The starting design is a 90-residue helical minibinder, modelled against a largely helical face of a TusA family sulfurtransferase from Solirubrobacterales.

Target sequence: MATETLDITDELCPLTWVKTKIALERLAPGDVLTVICPAGEALENVPRSAAEAGHQVALEGHAVRIVRR

Starting design: SPEERDEAIGKAVLSVILTIADGGSPEAAIASQSPEARRVLREFRKDAGDDIKELAKNGKTIEEMVEILAKRYGKYRKYLRKALAFIKSI

The predicted pose of the binder on its target:
Amino acid sequence: MATETLDITDELCPLTWVKTKIALERLAPGDVLTVICPAGEALENVPRSAAEAGHQVALEGHAVRIVRR
Amino acid sequence: SPEERDEAIGKAVLSVILTIADGGSPEAAIASQSPEARRVLREFRKDAGDDIKELAKNGKTIEEMVEILAKRYGKYRKYLRKALAFIKSI
């Protein structure tokens, strides 16, 4: 199990999800990506998009914890 | 500058690829772009949209799709190369 952190606090949608998806594709199933999101839409869009893609998702403040499926 | 414009269009091309691969419509992402970029993106969607769907169905990653599309579509290659550089910078 690998754990990685992606900081996208300097990004705007839709690049927030683009970067997150690419980072997830580099991981193996069961690996964890922690995404540090900017304020605003990304905190709704990133966890929603990751859940729709089938990943396990938890939100802790501005950090979105994604377990790759 | 022309290089900055090409980089911006490259990021938008990447967003269009990702949206189509996810089964969504890229119209919102295209509509948010400058008039010049919108023209390029609509042409790209028309030309490569079915290929993107097929590549995604065959399990290609976004990076693999961008590499393949850059080989197939010379008209869009400069933007796809910018998209690939962006991917590699992540």

On the binder's first helix, Lys11, Leu14 and Leu18 cover target Leu15, Trp17, Val18 and Lys21, while binder Asp22 pairs with that lysine. The fourth and fifth helices extend the interface over target Lys19, Ile22, Glu25 and Arg26. Every structure and effect on binding described here comes from computation, not experiment.

Q: Binder Asp22 forms a salt bridge with target Lys21, and binder Phe86 rests against target Leu15 and Lys19. What do D22W and F86Q do together?

A: Predicted affinity decreases sharply, and the candidate cannot be placed reliably on the target. Losing either the charge pair or the aromatic packing could be responsible.

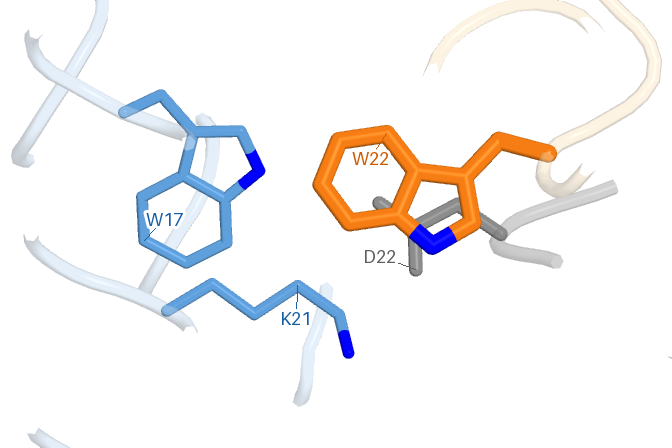
D22W is shown near target Trp17 and Lys21, with the old side chain gray, the new one orange and target residues blue. Each close-up shows one of several predicted models, with close polar atoms joined by dashes; the text goes by what most predictions agree on, which may be fewer bonds.

Q: Binder Ile62, on the fourth helix, lies against target Lys21 and Glu25 and makes a backbone hydrogen bond to the latter. How does I62N fare?

A: The mutation is predicted to be damaging, and the binding arrangement becomes uncertain. Polar asparagine is probably a poor partner for the hydrocarbon stems of these charged side chains.

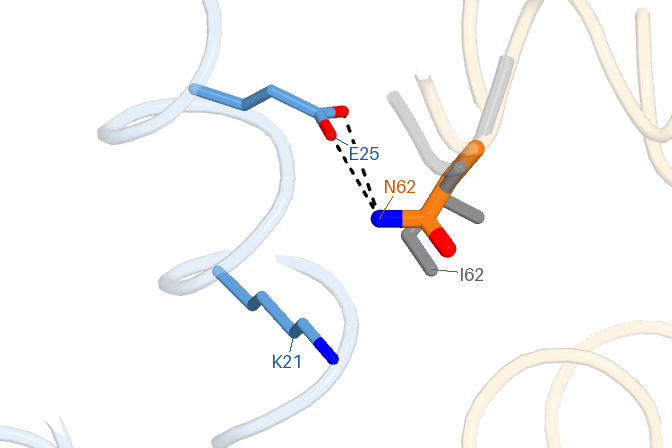
I62N is shown with target Lys21 and Glu25.

Q: Binder Lys88, on the fifth helix, only grazes target Arg26. What follows from K88R?

A: Predicted affinity is about the same. Arginine keeps the charge and the marginal contact, so the target probably sees little difference. The mutation is not kept.

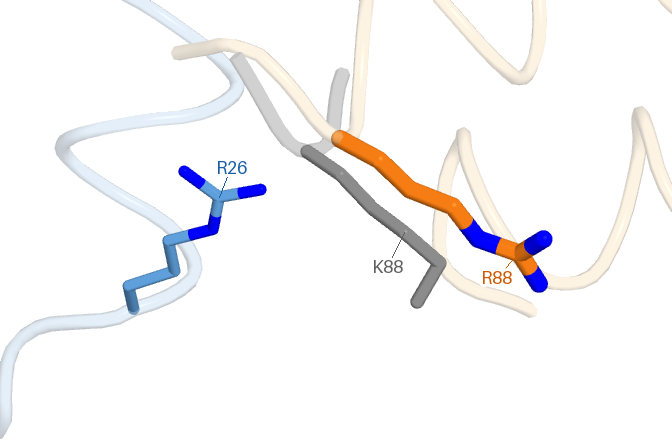
K88R appears beside target Arg26.

Q: Binder Thr61 sits in a loop, just brushing target Glu25. What is the effect of T61R?

A: It is predicted to be tolerated, without a gain, and is set aside. The arginine lies against target Glu25 and hydrogen-bonds to its backbone, but binder Glu63 loses its salt bridge to target Arg26. These changes may cancel.

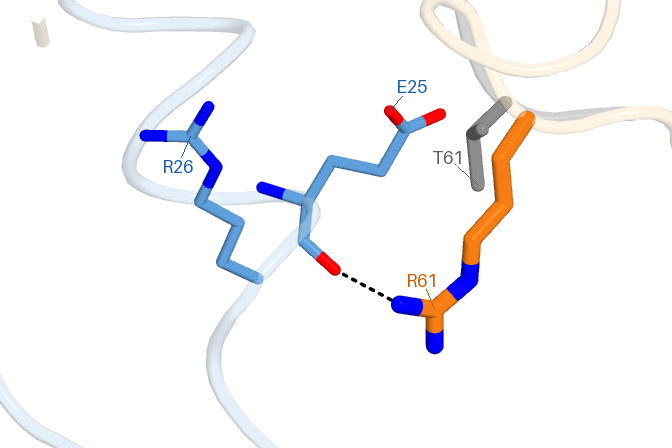
T61R is drawn with target Glu25 and Arg26.

Q: The binder's terminal Ile90 contacts target Lys19 and Ile22, with a backbone hydrogen bond to target Arg26. What happens with I90Y?

A: Predicted affinity decreases, and no dependable model of the complex emerges. Tyrosine's long, polar-tipped ring may fit poorly where a compact aliphatic group sat.

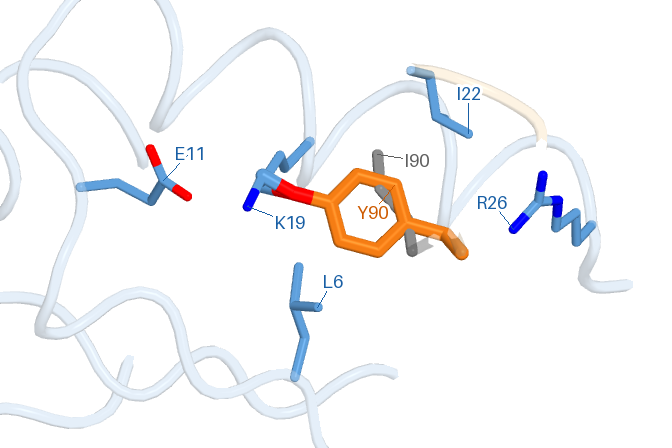
I90Y is shown among target Leu6, Glu11, Lys19, Ile22 and Arg26.

Q: Gly24, in a binder loop, has no lasting contact with the target. How does G24K compare with the starting design?

A: The mutation is predicted to be advantageous, and this candidate becomes the running best. The lysine forms a salt bridge with target Glu52, likely extending the interface to a charge that glycine could not reach.

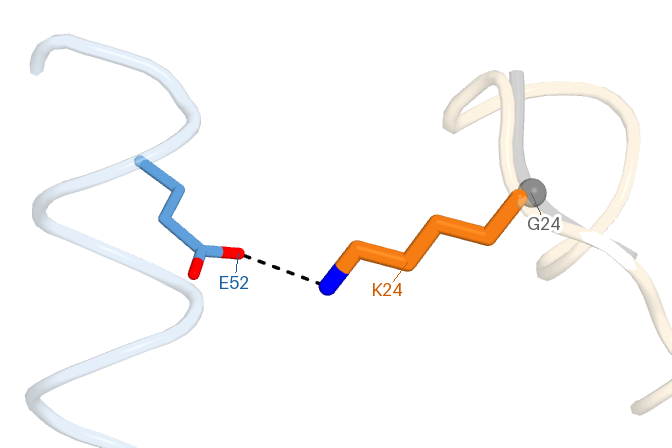
G24K appears with target Glu52.

Q: On the fifth helix, binder Phe86 lies across target Leu15 and Lys19. What does F86L do?

A: Predicted affinity decreases, so phenylalanine stays. Leucine only skims those target residues, suggesting that hydrophobic character is insufficient without the ring's reach.

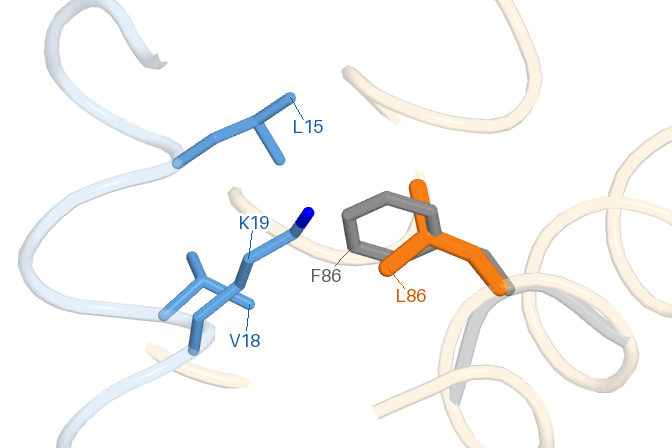
F86L is shown with target Leu15, Val18 and Lys19.

Q: Binder Glu63, on the fourth helix, now only brushes target Glu25 and Arg26. Binder Ile87, on the fifth, contacts target Ile22 and makes a backbone hydrogen bond to target Arg26. What comes of E63K with I87V?

A: The pair is predicted to be severely damaging. Binder Lys63 finds no stable partner, binder Val87 keeps the packing but lacks the hydrogen bond, and binder Thr61 stops resting on target Glu25. Positive charge near target Arg26, the shorter side chain, or both could be at fault.

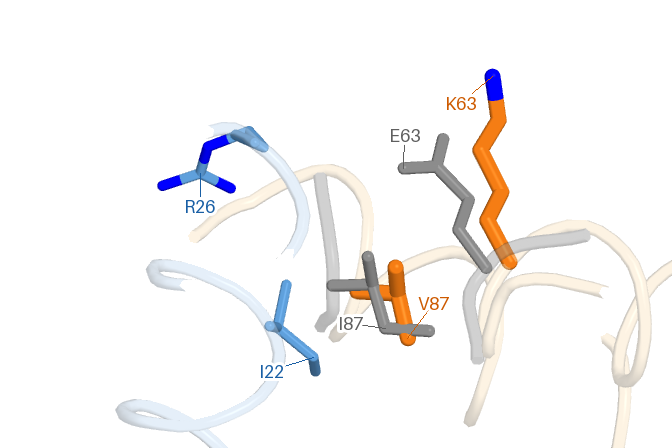
I87V and E63K are drawn with target Ile22 and Arg26.

Q: Binder Phe86 still covers target Leu15 and Lys19. How does F86I fare?

A: A large decrease in predicted affinity follows. Isoleucine merely grazes target Lys19. Elsewhere, binder Asp22 loses a hydrogen bond to target Trp17, and binder Ile62 comes away from target Lys21. The short, branched side chain may alter how the whole binder sits.

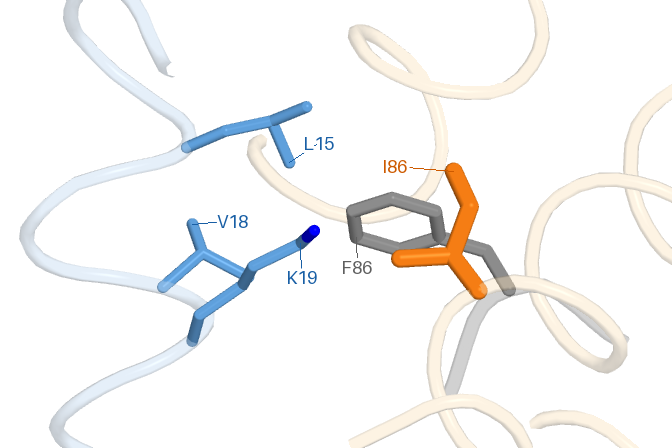
F86I appears beside target Leu15, Val18 and Lys19.

Q: Binder Leu18 nestles among target Trp17, Val18 and Lys21. What is the effect of L18Y?

A: It is predicted to be highly damaging, and the binder has no reliable placement. The rigid ring is probably too large for this space.

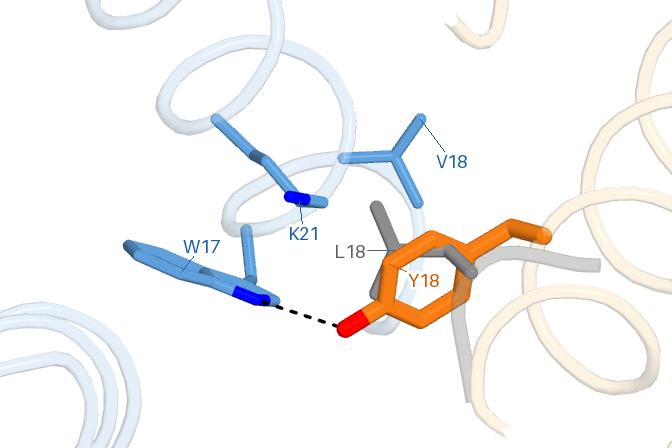
L18Y is shown with target Trp17, Val18 and Lys21.

Q: Binder Thr19 and Arg45, on the first and third helices, make no consistent target contact. What do T19M and R45F do together?

A: Predicted affinity is essentially unchanged, and the candidate is not adopted. The methionine reaches target Pro14, while the phenylalanine stays out of the interface. The added contact may be worth little, or R45F may offset it.

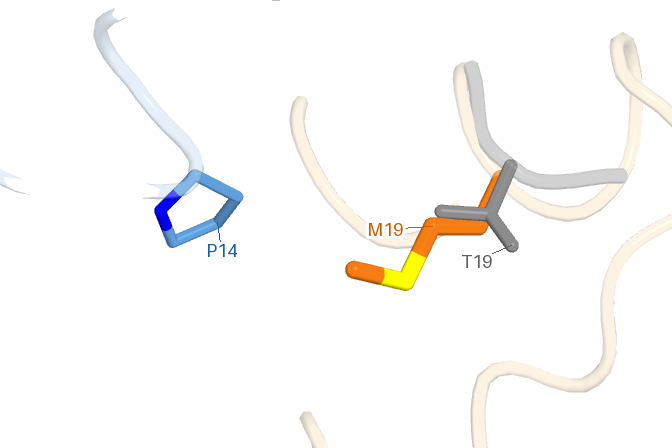
T19M is drawn beside target Pro14.

Q: Binder Leu18 contacts target Trp17, Val18 and Lys21, while binder Lys24 pairs with target Glu52. What follows from L18W with K24R?

A: Predicted affinity decreases steeply. Tryptophan keeps leucine's partners and adds target Pro14, and binder Phe86 gains contact with target Glu11. However, the bridge to target Glu52 disappears, binder Asp22 loses its bonds to target Trp17 and Lys21, and binder Ile62 leaves that lysine. The bulky ring may shift the binder, though the two mutations' effects cannot be separated.

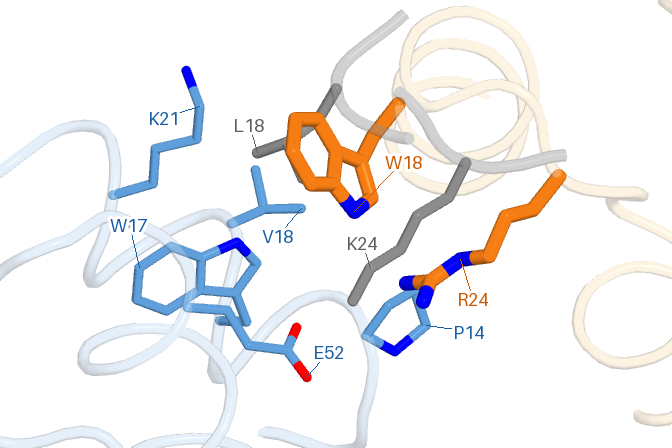
L18W and K24R are shown with target Pro14, Trp17, Val18, Lys21 and Glu52.

Q: Neither binder Thr19 nor binder Ala29, on the second helix, steadily touches the target. How does T19M with A29F fare?

A: The pair is predicted to be strongly advantageous and joins G24K in the running best. Both new side chains settle against target Pro14, plausibly burying its nonpolar ring. The earlier neutral candidate containing T19M hints that A29F matters, but neither mutation is tested alone.

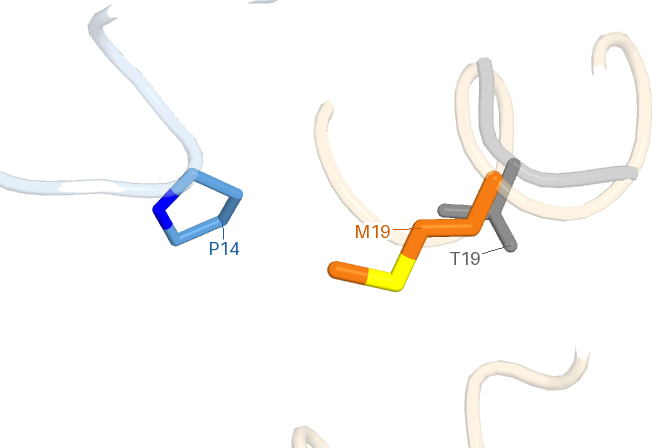
T19M appears with target Pro14.

Q: Binder Ile90 retains its packing against target Lys19 and Ile22 and its backbone hydrogen bond to target Arg26. What does I90E do?

A: Predicted affinity decreases greatly. Glutamate contacts target Lys19 and forms a salt bridge with it, but gives up target Ile22 and Arg26 and lies near the negatively charged target Glu11. Repulsion and lost contacts probably outweigh the new charge pair.

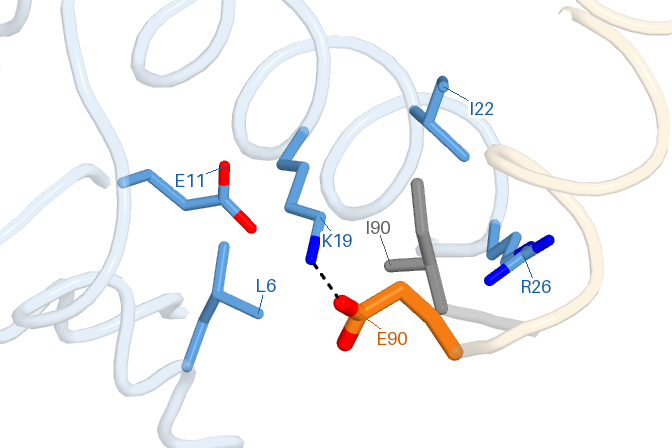
I90E is drawn among target Leu6, Glu11, Lys19, Ile22 and Arg26.

Q: Binder Leu18 touches target Trp17, Val18 and Lys21, and binder Ile87 engages target Ile22 and Arg26. What happens with L18Y and I87M?

A: The combination is predicted to be very damaging. Both replacements keep those partners, and binder Glu63 gains contact with target Ile22. Yet binder Asp22 loses its bonds to target Trp17 and Lys21, and binder Lys24 parts from target Glu52. Since L18Y alone was also predicted to be highly damaging, crowding by tyrosine is a likely cause; the effect of I87M remains unknown.

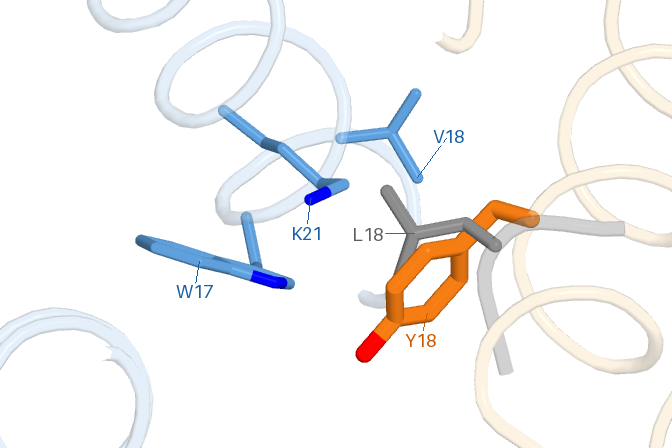
L18Y appears beside target Trp17, Val18 and Lys21.

Q: With binder Leu18 still set against target Trp17, Val18 and Lys21, what is the effect of L18V?

A: Predicted affinity increases, and the mutation enters the running best. The valine touches target Val18 and Lys21 but no longer target Trp17. A smaller side chain may let the surrounding interface settle more comfortably, consistent with the poor predictions for candidates with rings here.

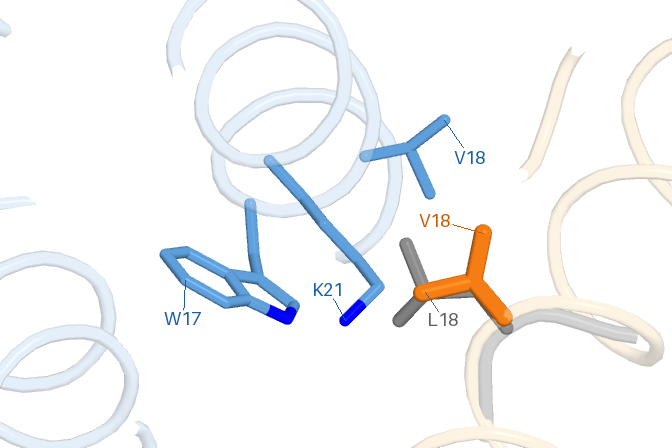
L18V is shown with target Trp17, Val18 and Lys21.

Q: Binder Ile62 now lies against target Lys21, Ile22 and Glu25, keeping its backbone hydrogen bond to that glutamate. How does I62F fare?

A: It is predicted to be severely damaging, so isoleucine stays. Phenylalanine preserves these interactions, and binder Asp22 gains packing against target Lys21. The contacts do not explain the decrease.

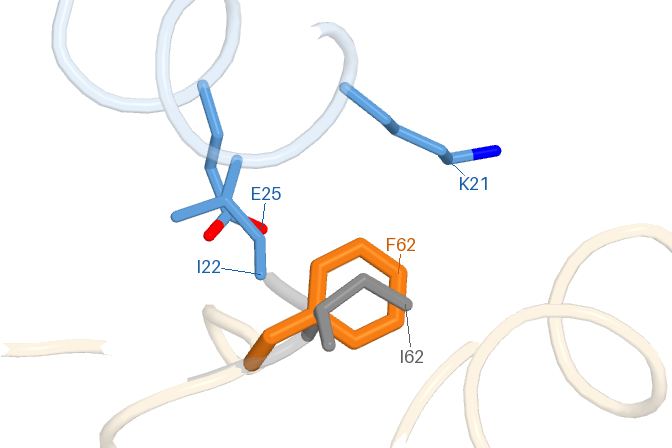
I62F is drawn with target Lys21, Ile22 and Glu25.

The best candidate overall carries L18V, T19M, G24K and A29F. Its predicted affinity is far above that of the starting design, and its interface is modelled with confidence.

Final design: SPEERDEAIGKAVLSVIVMIADGKSPEAFIASQSPEARRVLREFRKDAGDDIKELAKNGKTIEEMVEILAKRYGKYRKYLRKALAFIKSI

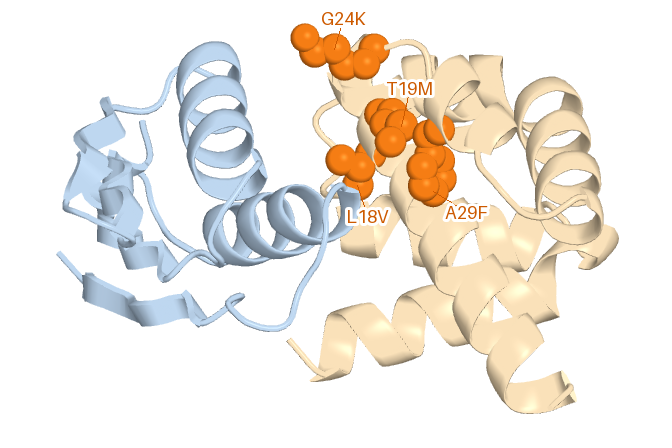
The whole final complex shows the target in pale blue and the binder in pale orange, with side chains that differ from the start as orange spheres.

Against this target, the predictions favor closely sized hydrophobic side chains along the helix running from target Pro14 to Arg26. On the binder, that means a small valine at position 18, a phenylalanine at 86 to reach target Leu15 and Lys19, and isoleucines at 62, 87 and 90 around target Ile22, with backbone hydrogen bonds to target Glu25 and Arg26. Binder Met19 and Phe29 are favored as a pair over target Pro14. Binder Lys11 and Leu14 also contribute packing, though no alternatives are tested.

Around this core, the predictions favor complementary charges: binder Lys24 facing target Glu52 and, on less direct evidence, binder Asp22 engaging target Lys21 and Trp17. They disfavor bulky rings at binder positions 18, 62 and 90, leucine or isoleucine at 86, asparagine at 62, and an acid at 90 near target Glu11. An added contact alone does not ensure higher predicted affinity, especially when existing polar bonds are lost with it.